User: The target is TusB, a subunit of a bacterial sulfurtransferase complex: MKTLYVVSRTPFLRKEFKTNIALADSGDAVVFIQDGVLVATRIPEDMENLIENAKNKGVKFYLLKEDLEARGLKKNWMEVVDYEGFLELLLEYERAVN

The starting design is an 80-residue minibinder: SLAAFYERLRREFLDFMIDSTQANQKKVREEKAKGNDEKAAKIKKDFKKIMRKKRKEYEKLFEKIEAKLEEMEEEEEENN

In silico complex, binder last:
């Protein structure tokens, strides 16, 4: 089932990021919103292999533009979507998990 | 404060988008499971139109709040 994983909590205080990355498979995506966009500042070392494996499977990674802007953050290598793009992601996938 | 209200409003808008889309996509999956592909497509299409309208309404409100916050910051700088 084509799944969008929505991550809204900081990866530095919660393990939800690791669980979502470990569950993601080919055809899935991960979108970071709210405090989840803090991943753009640094990816924890213990998660680097998980992210690389997901990328190799074809999992797509997204950051919400408006939440980056609200926090004064620059994007990293992940793709950026605005509110309209976020709606398109929510509708593109068969289900979203937050 | 207005800034705290704005942050809460943006969070509520995102929660609304997620929750309402999850409910709609459940309906779409249920109709697809019944073999009602045309009905499933219409449910998704109609929902998308409604959500784009809602998003534009929220964005207009966000623009007004941002303008007011900028105005307040300029007044504080002038008074300091």
């Amino acid at each position: 089932m084509k799944t969008l994983y929505v991550v809204s909590r900081t990866p530095f205080l919660r393990k939800e990021f690791k669980t979502n990355i470990a569950l993601a498979d080919s055809g899935d995506a991960v979108v970071f919103i709210q405090d989840g966009v803090l991943v753009a500042t640094r990816i924890p070392e213990d998660m680097e292999n998980l992210i690389e494996n997901a990328k190799n499977k074809g999992v797509k990674f997204y950051l919400l533009k408006e939440d980056l802007e609200a926090r004064g953050l620059k994007k990293n290598w992940m793709e950026v979507v605005d509110y309209e793009g976020f709606l398109e992601l929510l509708l593109e996938y068969e289900r979203a998990v937050n | 404060s207005l800034a705290a209200f704005y942050e809460r409003l943006r969070r509520e808008f995102l929660d609304f988008m997620i929750d309402s889309t999850q409910a709609n996509q459940k309906k779409v999956r249920e109709e697809k499971a019944k073999g009602n592909d045309e009905k499933a497509a219409k449910i998704k299409k109609d929902f998308k139109k409604i959500m784009r309208k809602k998003r534009k309404e929220y964005e207009k409100l966000f623009e007004k709040i941002e303008a007011k916050l900028e105005e307040m910051e300029e007044e504080e700088e002038e008074n300091n």

Where does it sit?

Expert: Its two helices lie against the target helix that carries Tyr83, Glu84, Phe86, Leu87, Glu88, Leu90 and Leu91. The site extends to target Gln34, Leu64 and Arg71, and to the tail from Tyr93 to Asn98. All structures and binding outcomes here are computer predictions, not measurements.

User: Binder Gln25 grazes target Leu90, Leu91, Tyr93 and Glu94, Lys48 pairs with target Glu88 and touches Leu91, and Phe62 rests on target Tyr83. What do Gln25Ile, Lys48Arg and Phe62Leu do?

Expert: Together they are predicted to be tolerated, with no real gain, so the starting design stays. Ile25 grazes the same residues, and Arg48 keeps the positive charge and the salt bridge. Leu62 loses target Tyr83, which suggests that contact is dispensable.

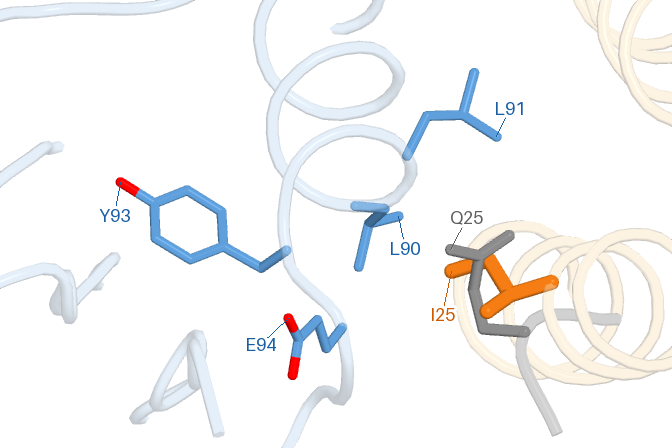
Gln25Ile beside target Leu90, Leu91, Tyr93 and Glu94, with the old side chain gray, the new one orange and target residues blue. The close-ups each come from a single predicted structure, whose polar contacts are dashed; the text counts only contacts that most of the models share.

User: What about Arg10Ala, Arg52Phe and Glu59Tyr? Arg10 brushes target Ala70 and Tyr83, Arg52 forms salt bridges with target Glu84 and Glu88, and Glu59 lies near the like charge of target Glu66.

Expert: This design is predicted to bind far worse. The binder shifts, with Ala10's backbone hydrogen bonding to target Gln34, Phe52 against target Tyr83 and Glu84, and Tyr59 bonding to target Asp67. Binder Leu14 leaves target Gln34 and Leu64. That displacement may be the cost, but no single replacement can be blamed.

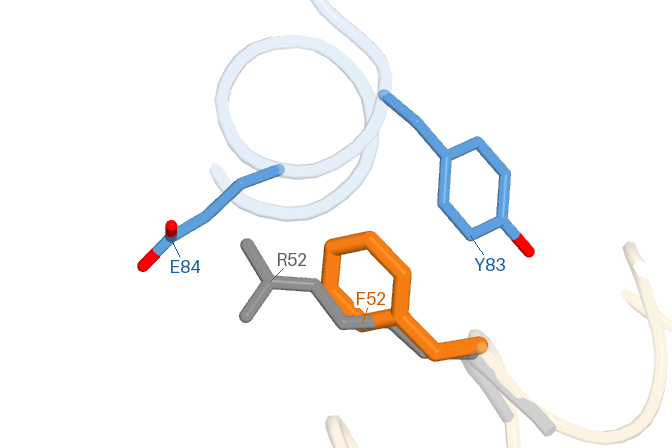
Arg52Phe near target Tyr83 and Glu84, with the old binder laid onto the new pose.

User: Binder Thr21 sits against target Leu90 and Leu91. How does Thr21Ala fare?

Expert: It is predicted to be advantageous, and this becomes the best design so far. Ala21 touches only target Leu90. The likely benefit is removing a hydroxyl from a nonpolar patch, and alanine also suits a helix better than threonine does.

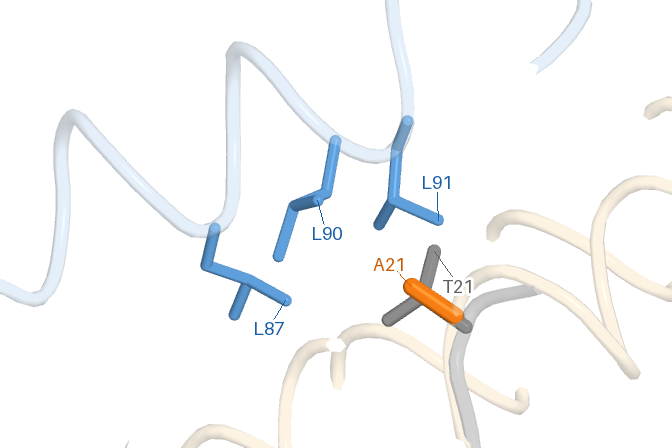
Thr21Ala beside target Leu87, Leu90 and Leu91.

User: With Ala21 in place, what about Asp15Asn? Asp15 has no lasting contact with the target.

Expert: The modelled interaction is essentially unchanged, so Asp15 stays. Asn15 only skims target Gln34, and the charge here seems to matter little.

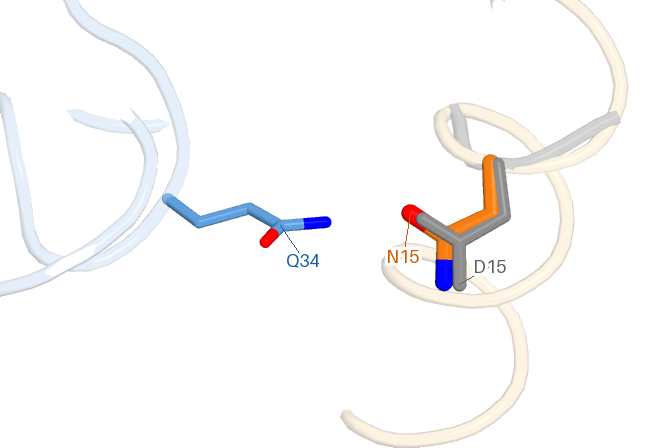
Asp15Asn near target Gln34.

User: And Glu38Lys, at another binder position without a steady target contact?

Expert: The charge reversal is predicted to be neutral and is not kept. Lys38 makes no steady contact either, which probably explains it.

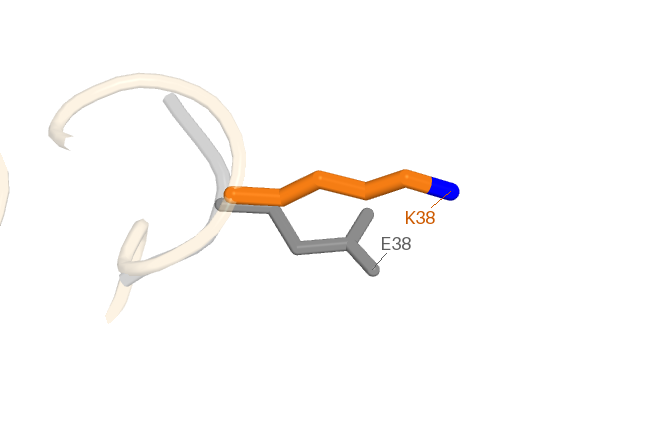
Glu38Lys, with no target residue close enough to be drawn.

User: Consider Arg10Gln, Met17Gln and Ala21Ile. Arg10 brushes target Ala70 and Tyr83, Met17 nestles against target Phe86, Leu87 and Leu90, and Ala21 touches target Leu90.

Expert: The modelled interaction gets weaker. In a shifted pose, Gln10 hydrogen bonds to target Gln34 and Arg71, Gln17 turns to target Tyr83, and Ile21 meets target Leu90 and Leu91. A polar amide plausibly suits methionine's greasy patch poorly, though the other replacements may contribute.

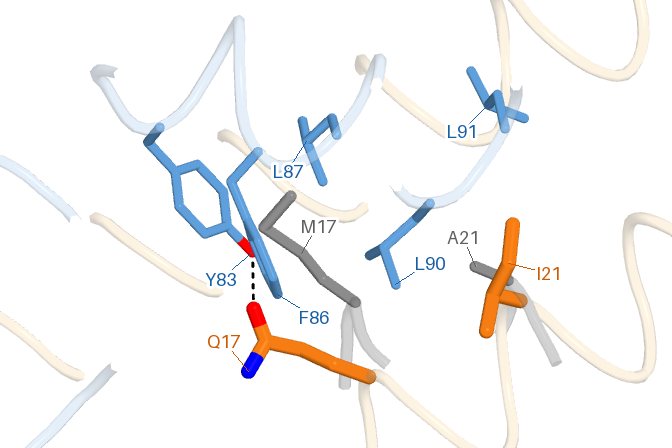
Met17Gln and Ala21Ile with target Tyr83, Phe86, Leu87, Leu90 and Leu91.

User: Binder Phe13 leans on target Tyr83. What happens with Phe13Met?

Expert: It is predicted to bind about as well, so Phe13 remains. Met13 also lies against target Tyr83, suggesting that a flexible nonpolar chain can stand in for the ring.

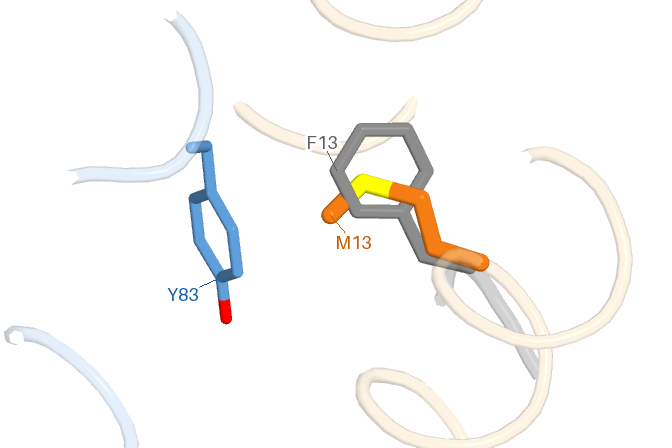
Phe13Met against target Tyr83.

User: How about Met17Glu, Arg29Glu and Met51Leu? Met17 covers target Phe86, Leu87 and Leu90. Arg29 touches target Met1 and Glu94, bonding to the latter's backbone, and Met51 meets target Leu87.

Expert: The combination is predicted to be damaging. The binder moves, Glu17 hydrogen bonds to target Tyr83, and Glu29 loses contact, while Leu51 still meets target Leu87. Like glutamine, glutamate at 17 abandons the nonpolar patch. An acid at 29 may also be unwelcome near target Glu94.

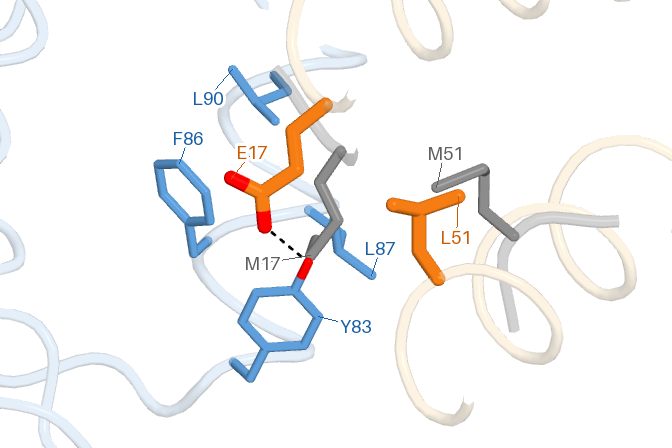
Met17Glu and Met51Leu with target Tyr83, Phe86, Leu87 and Leu90.

User: Binder Leu14 fits among target Gln34, Leu64, Tyr83 and Phe86. Gln22 hydrogen bonds to target Asn98 and the Ala96 backbone, and Arg29 holds target Met1 and Glu94. What do Leu14Ile, Gln22Gly and Arg29Lys give?

Expert: The modelled interaction gets much weaker. Ile14 keeps its other partners but loses target Phe86, Gly22 has no steady contact, and Lys29 hardly reaches target Glu94. The binder seems to loosen in both the pocket and the tail, and glycine may also destabilize its helix.

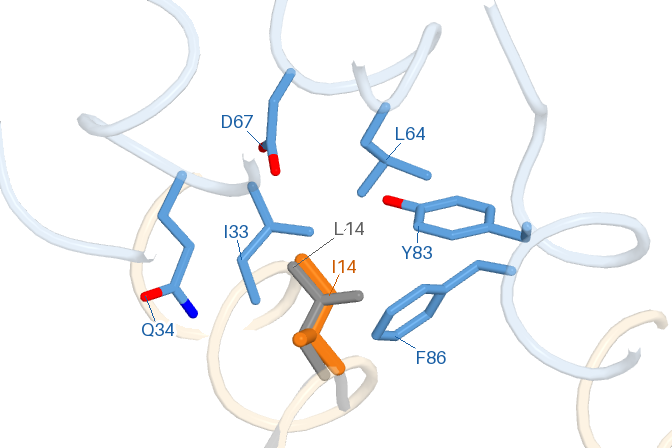
Leu14Ile among target Ile33, Gln34, Leu64, Asp67, Tyr83 and Phe86.

User: What about Arg10Met alone, given that Arg10 only brushes target Ala70 and Tyr83?

Expert: That design is predicted to bind worse. Met10 settles against target Gln34, bonding through its own backbone, and the pose changes. Binder Glu7 loses its salt bridge to target Arg71. Alanine and glutamine at 10 accompanied shifts too, so arginine may help set the orientation, although its light contacts don't show how.

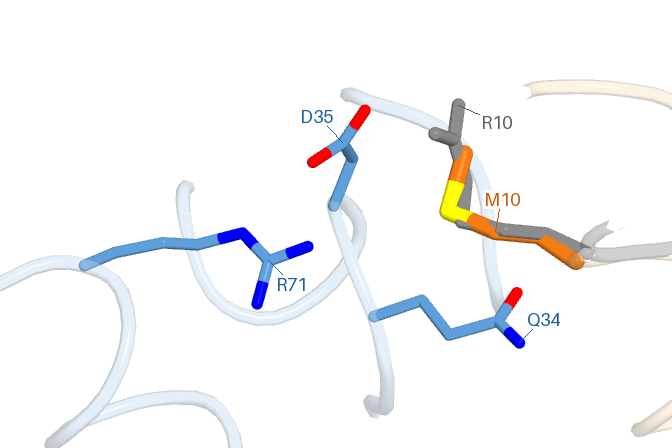
Arg10Met near target Gln34, Asp35 and Arg71, with the old binder laid onto the new pose.

User: And Phe13Gln, replacing the ring that leans on target Tyr83?

Expert: It is predicted to be severely damaging. Gln13 only grazes target Gln34, and as the binder shifts, its Leu14 leaves target Gln34 and Leu64. Since methionine is tolerated, position 13 appears to need nonpolar bulk more than aromaticity.

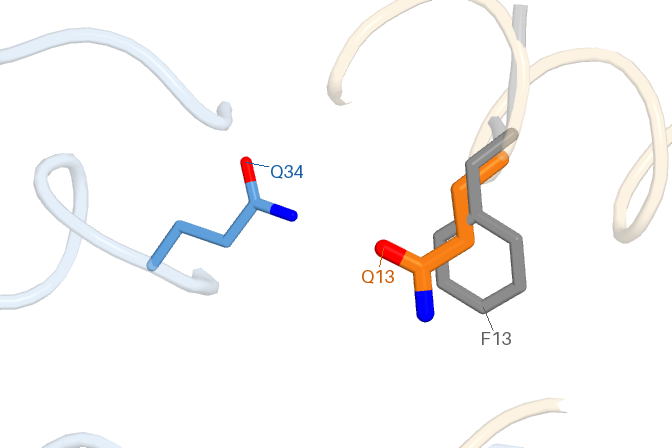
Phe13Gln near target Gln34, with the old binder laid onto the new pose.

User: Take Lys48Ala, Arg55Leu and Glu59Leu. Lys48 pairs with target Glu88 and touches Leu91, Arg55 lies on target Tyr83 and pairs with Glu84, and Glu59 just skims target Tyr83.

Expert: The modelled interaction gets stronger, making this the best design so far, with Ala21 retained. Ala48 still touches target Leu91, Leu55 covers target Tyr83, Glu84 and Leu87, and Leu59 meets target Tyr83 and Glu84. Burying nonpolar surface probably outweighs the lost salt bridges, which water competes for anyway. The credit belongs to the group.

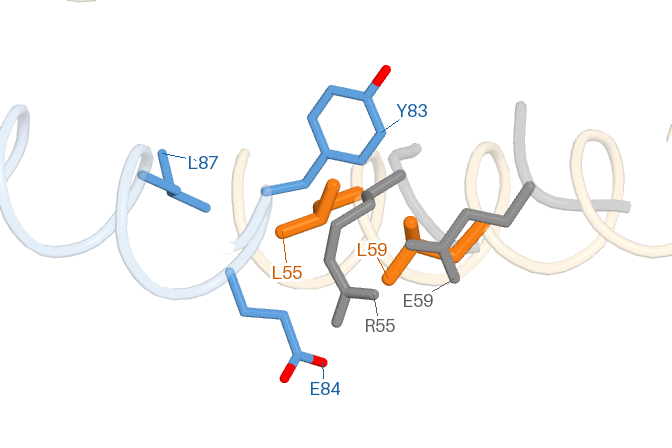
Arg55Leu and Glu59Leu against target Tyr83, Glu84 and Leu87.

User: In that design, Arg52 forms a salt bridge with target Glu88. What does Arg52Gln do?

Expert: It is predicted to be tolerated without improving anything, so Arg52 stays. Gln52 gives up the bridge and only brushes target Leu87 and Leu91, implying that this charge pair adds little.

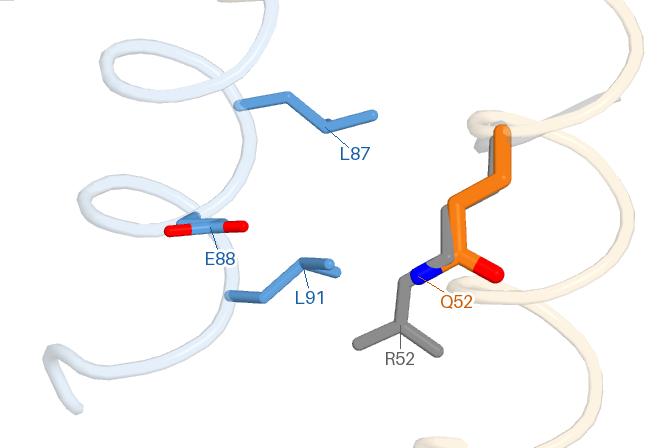
Arg52Gln near target Leu87, Glu88 and Leu91.

User: What about Gln22Ile, Arg52Met and Phe62Trp? Gln22 bonds to target Ala96 and Asn98, Arg52 pairs with target Glu88, and Phe62 rests on target Tyr83.

Expert: Predicted binding is worse. Ile22 touches target Ala96 but cannot make the side-chain hydrogen bonds, Met52 lies on target Glu84 and Leu87, and Trp62 finds no steady partner. Because the contacts at 52 and 62 look dispensable, I suspect the lost bonds at 22, though tryptophan's bulk could also matter.

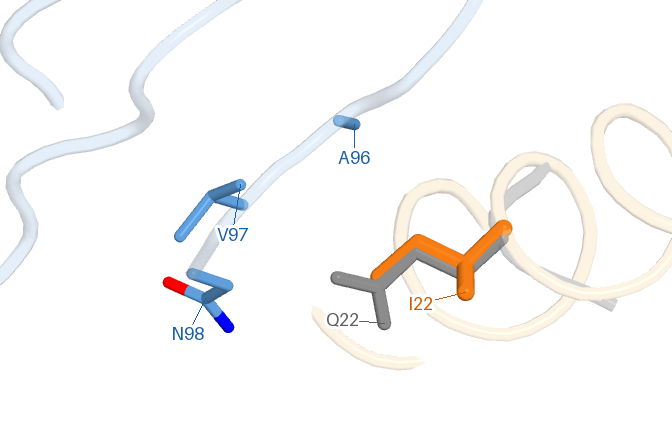
Gln22Ile beside target Ala96, Val97 and Asn98.

User: And Gln22Glu, Arg52Pro and Leu55Phe? Gln22 and Arg52 start with those same partners, and Leu55 covers target Tyr83, Glu84 and Leu87.

Expert: These are predicted to be strongly damaging together. Glu22 touches target Ala96 without the hydrogen bonds, Pro52 hardly meets target Leu87, and Phe55 keeps leucine's partners. Proline within a helix is a likely culprit, as is losing the amide donor at 22, so phenylalanine cannot be judged separately.

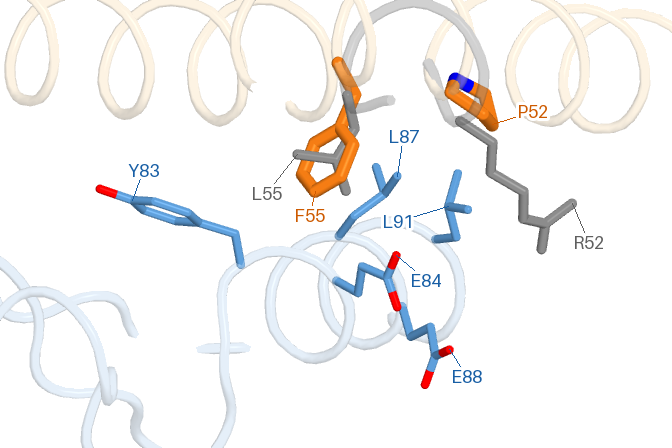
Leu55Phe and Arg52Pro with target Tyr83, Glu84, Leu87, Glu88 and Leu91.

User: Binder Gln25 now bonds to the backbone of target Leu90, Tyr93 and Ala96, and lies against Glu94 and Arg95. How does Gln25Met compare?

Expert: The modelled interaction holds about level, and Gln25 is retained. Met25 fits against target Leu90, Glu94, Arg95 and Ala96, so nonpolar contact apparently compensates for the hydrogen bonds.

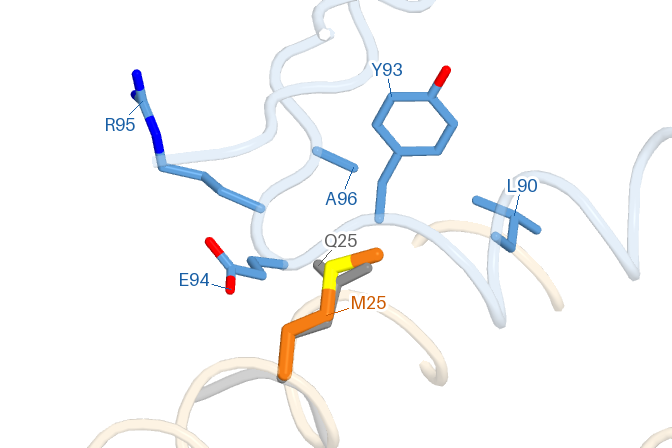
Gln25Met among target Leu90, Tyr93, Glu94, Arg95 and Ala96.

User: What of Gln22Gly, Arg52Leu and Phe62Leu? The old residues meet target Ala96 and Asn98, Glu88, and Tyr83, respectively.

Expert: The design is predicted to bind worse. Gly22 lets go of the target's tail, Leu52 skims target Glu84 and Leu87, and Leu62 keeps target Tyr83. Every design replacing Gln22 has a weaker prediction, which points to its amide, although it is never changed alone.

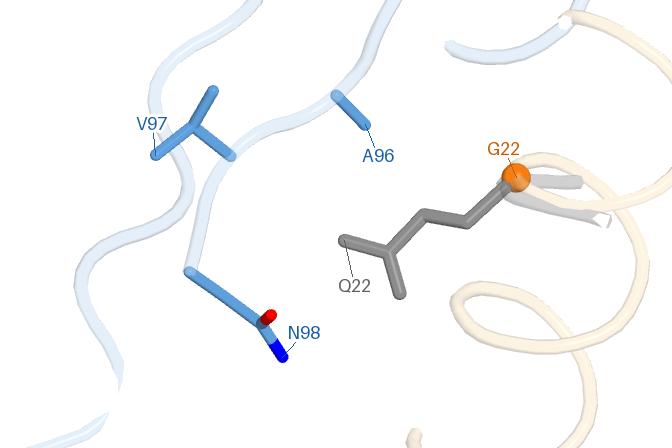
Gln22Gly beside target Ala96, Val97 and Asn98.

User: Binder Asp19 has no steady target contact, Ala21 touches target Leu90, and Phe47 rests on target Leu91. What do Asp19Ser, Ala21Val and Phe47Asn do?

Expert: They are predicted to be tolerated, but bring no gain and are not carried forward. Ser19 remains free, Val21 touches target Leu90, and Asn47 only grazes target Leu91. Valine resembles threonine without the hydroxyl, which fits a preference for nonpolar residues at 21. The ring at 47 seems optional.

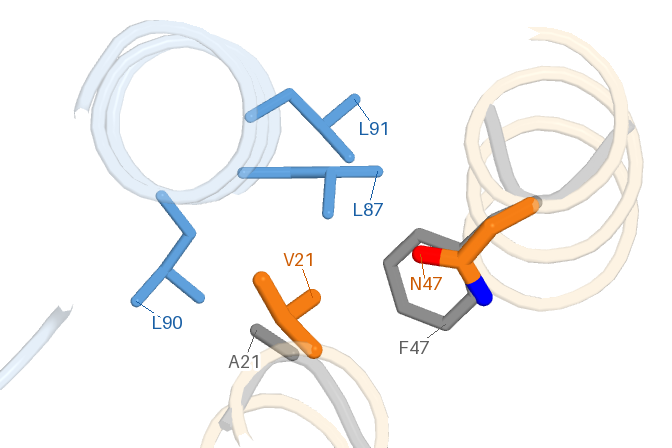
Ala21Val and Phe47Asn near target Leu87, Leu90 and Leu91.

User: What about Leu55His, where leucine covers target Tyr83, Glu84 and Leu87?

Expert: The modelled interaction gets weaker. His55 keeps those partners and even adds a hydrogen bond to the target Glu84 backbone. That bond probably fails to repay the cost of burying a polar ring beside target Tyr83 and Leu87.

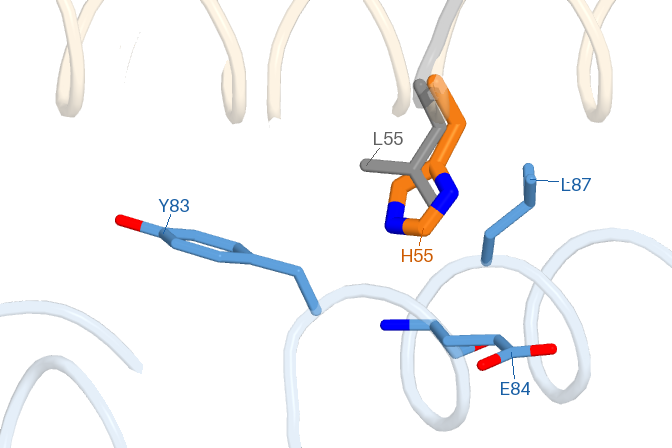
Leu55His against target Tyr83, Glu84 and Leu87.

User: Which design is best overall?

Expert: The one carrying Thr21Ala, Lys48Ala, Arg55Leu and Glu59Leu. It is predicted to bind far better than the starting design, with a confidently modelled interface.

Its sequence is: SLAAFYERLRREFLDFMIDSAQANQKKVREEKAKGNDEKAAKIKKDFAKIMRKKLKEYLKLFEKIEAKLEEMEEEEEENN

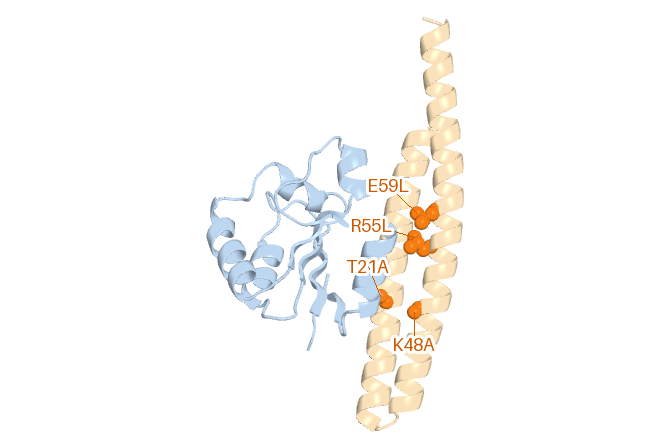
The final complex, with the target pale blue, the binder pale orange and side chains that differ from the start as orange spheres.

User: So what does this target want from a binder?

Expert: The predictions favor nonpolar cover over target Tyr83, Phe86, Leu87, Leu90 and Leu91. On the binder's first helix, that means phenylalanine or methionine at 13, leucine at 14, methionine at 17, and alanine or valine at 21. On the second, it means Met51 and the combination of Ala48, Leu55 and Leu59, even at the expense of salt bridges to target Glu84 and Glu88.

At the edges, the predictions favor keeping binder Arg10 and, less certainly, Gln22 and Arg29 against the target's tail. Binder position 25 accepts glutamine or methionine, and 15, 19, 38 and 47 accept the changes tried. The predictions argue against polar side chains at binder positions 13 and 55, and probably 17, and against glycine or proline within the contacting helices.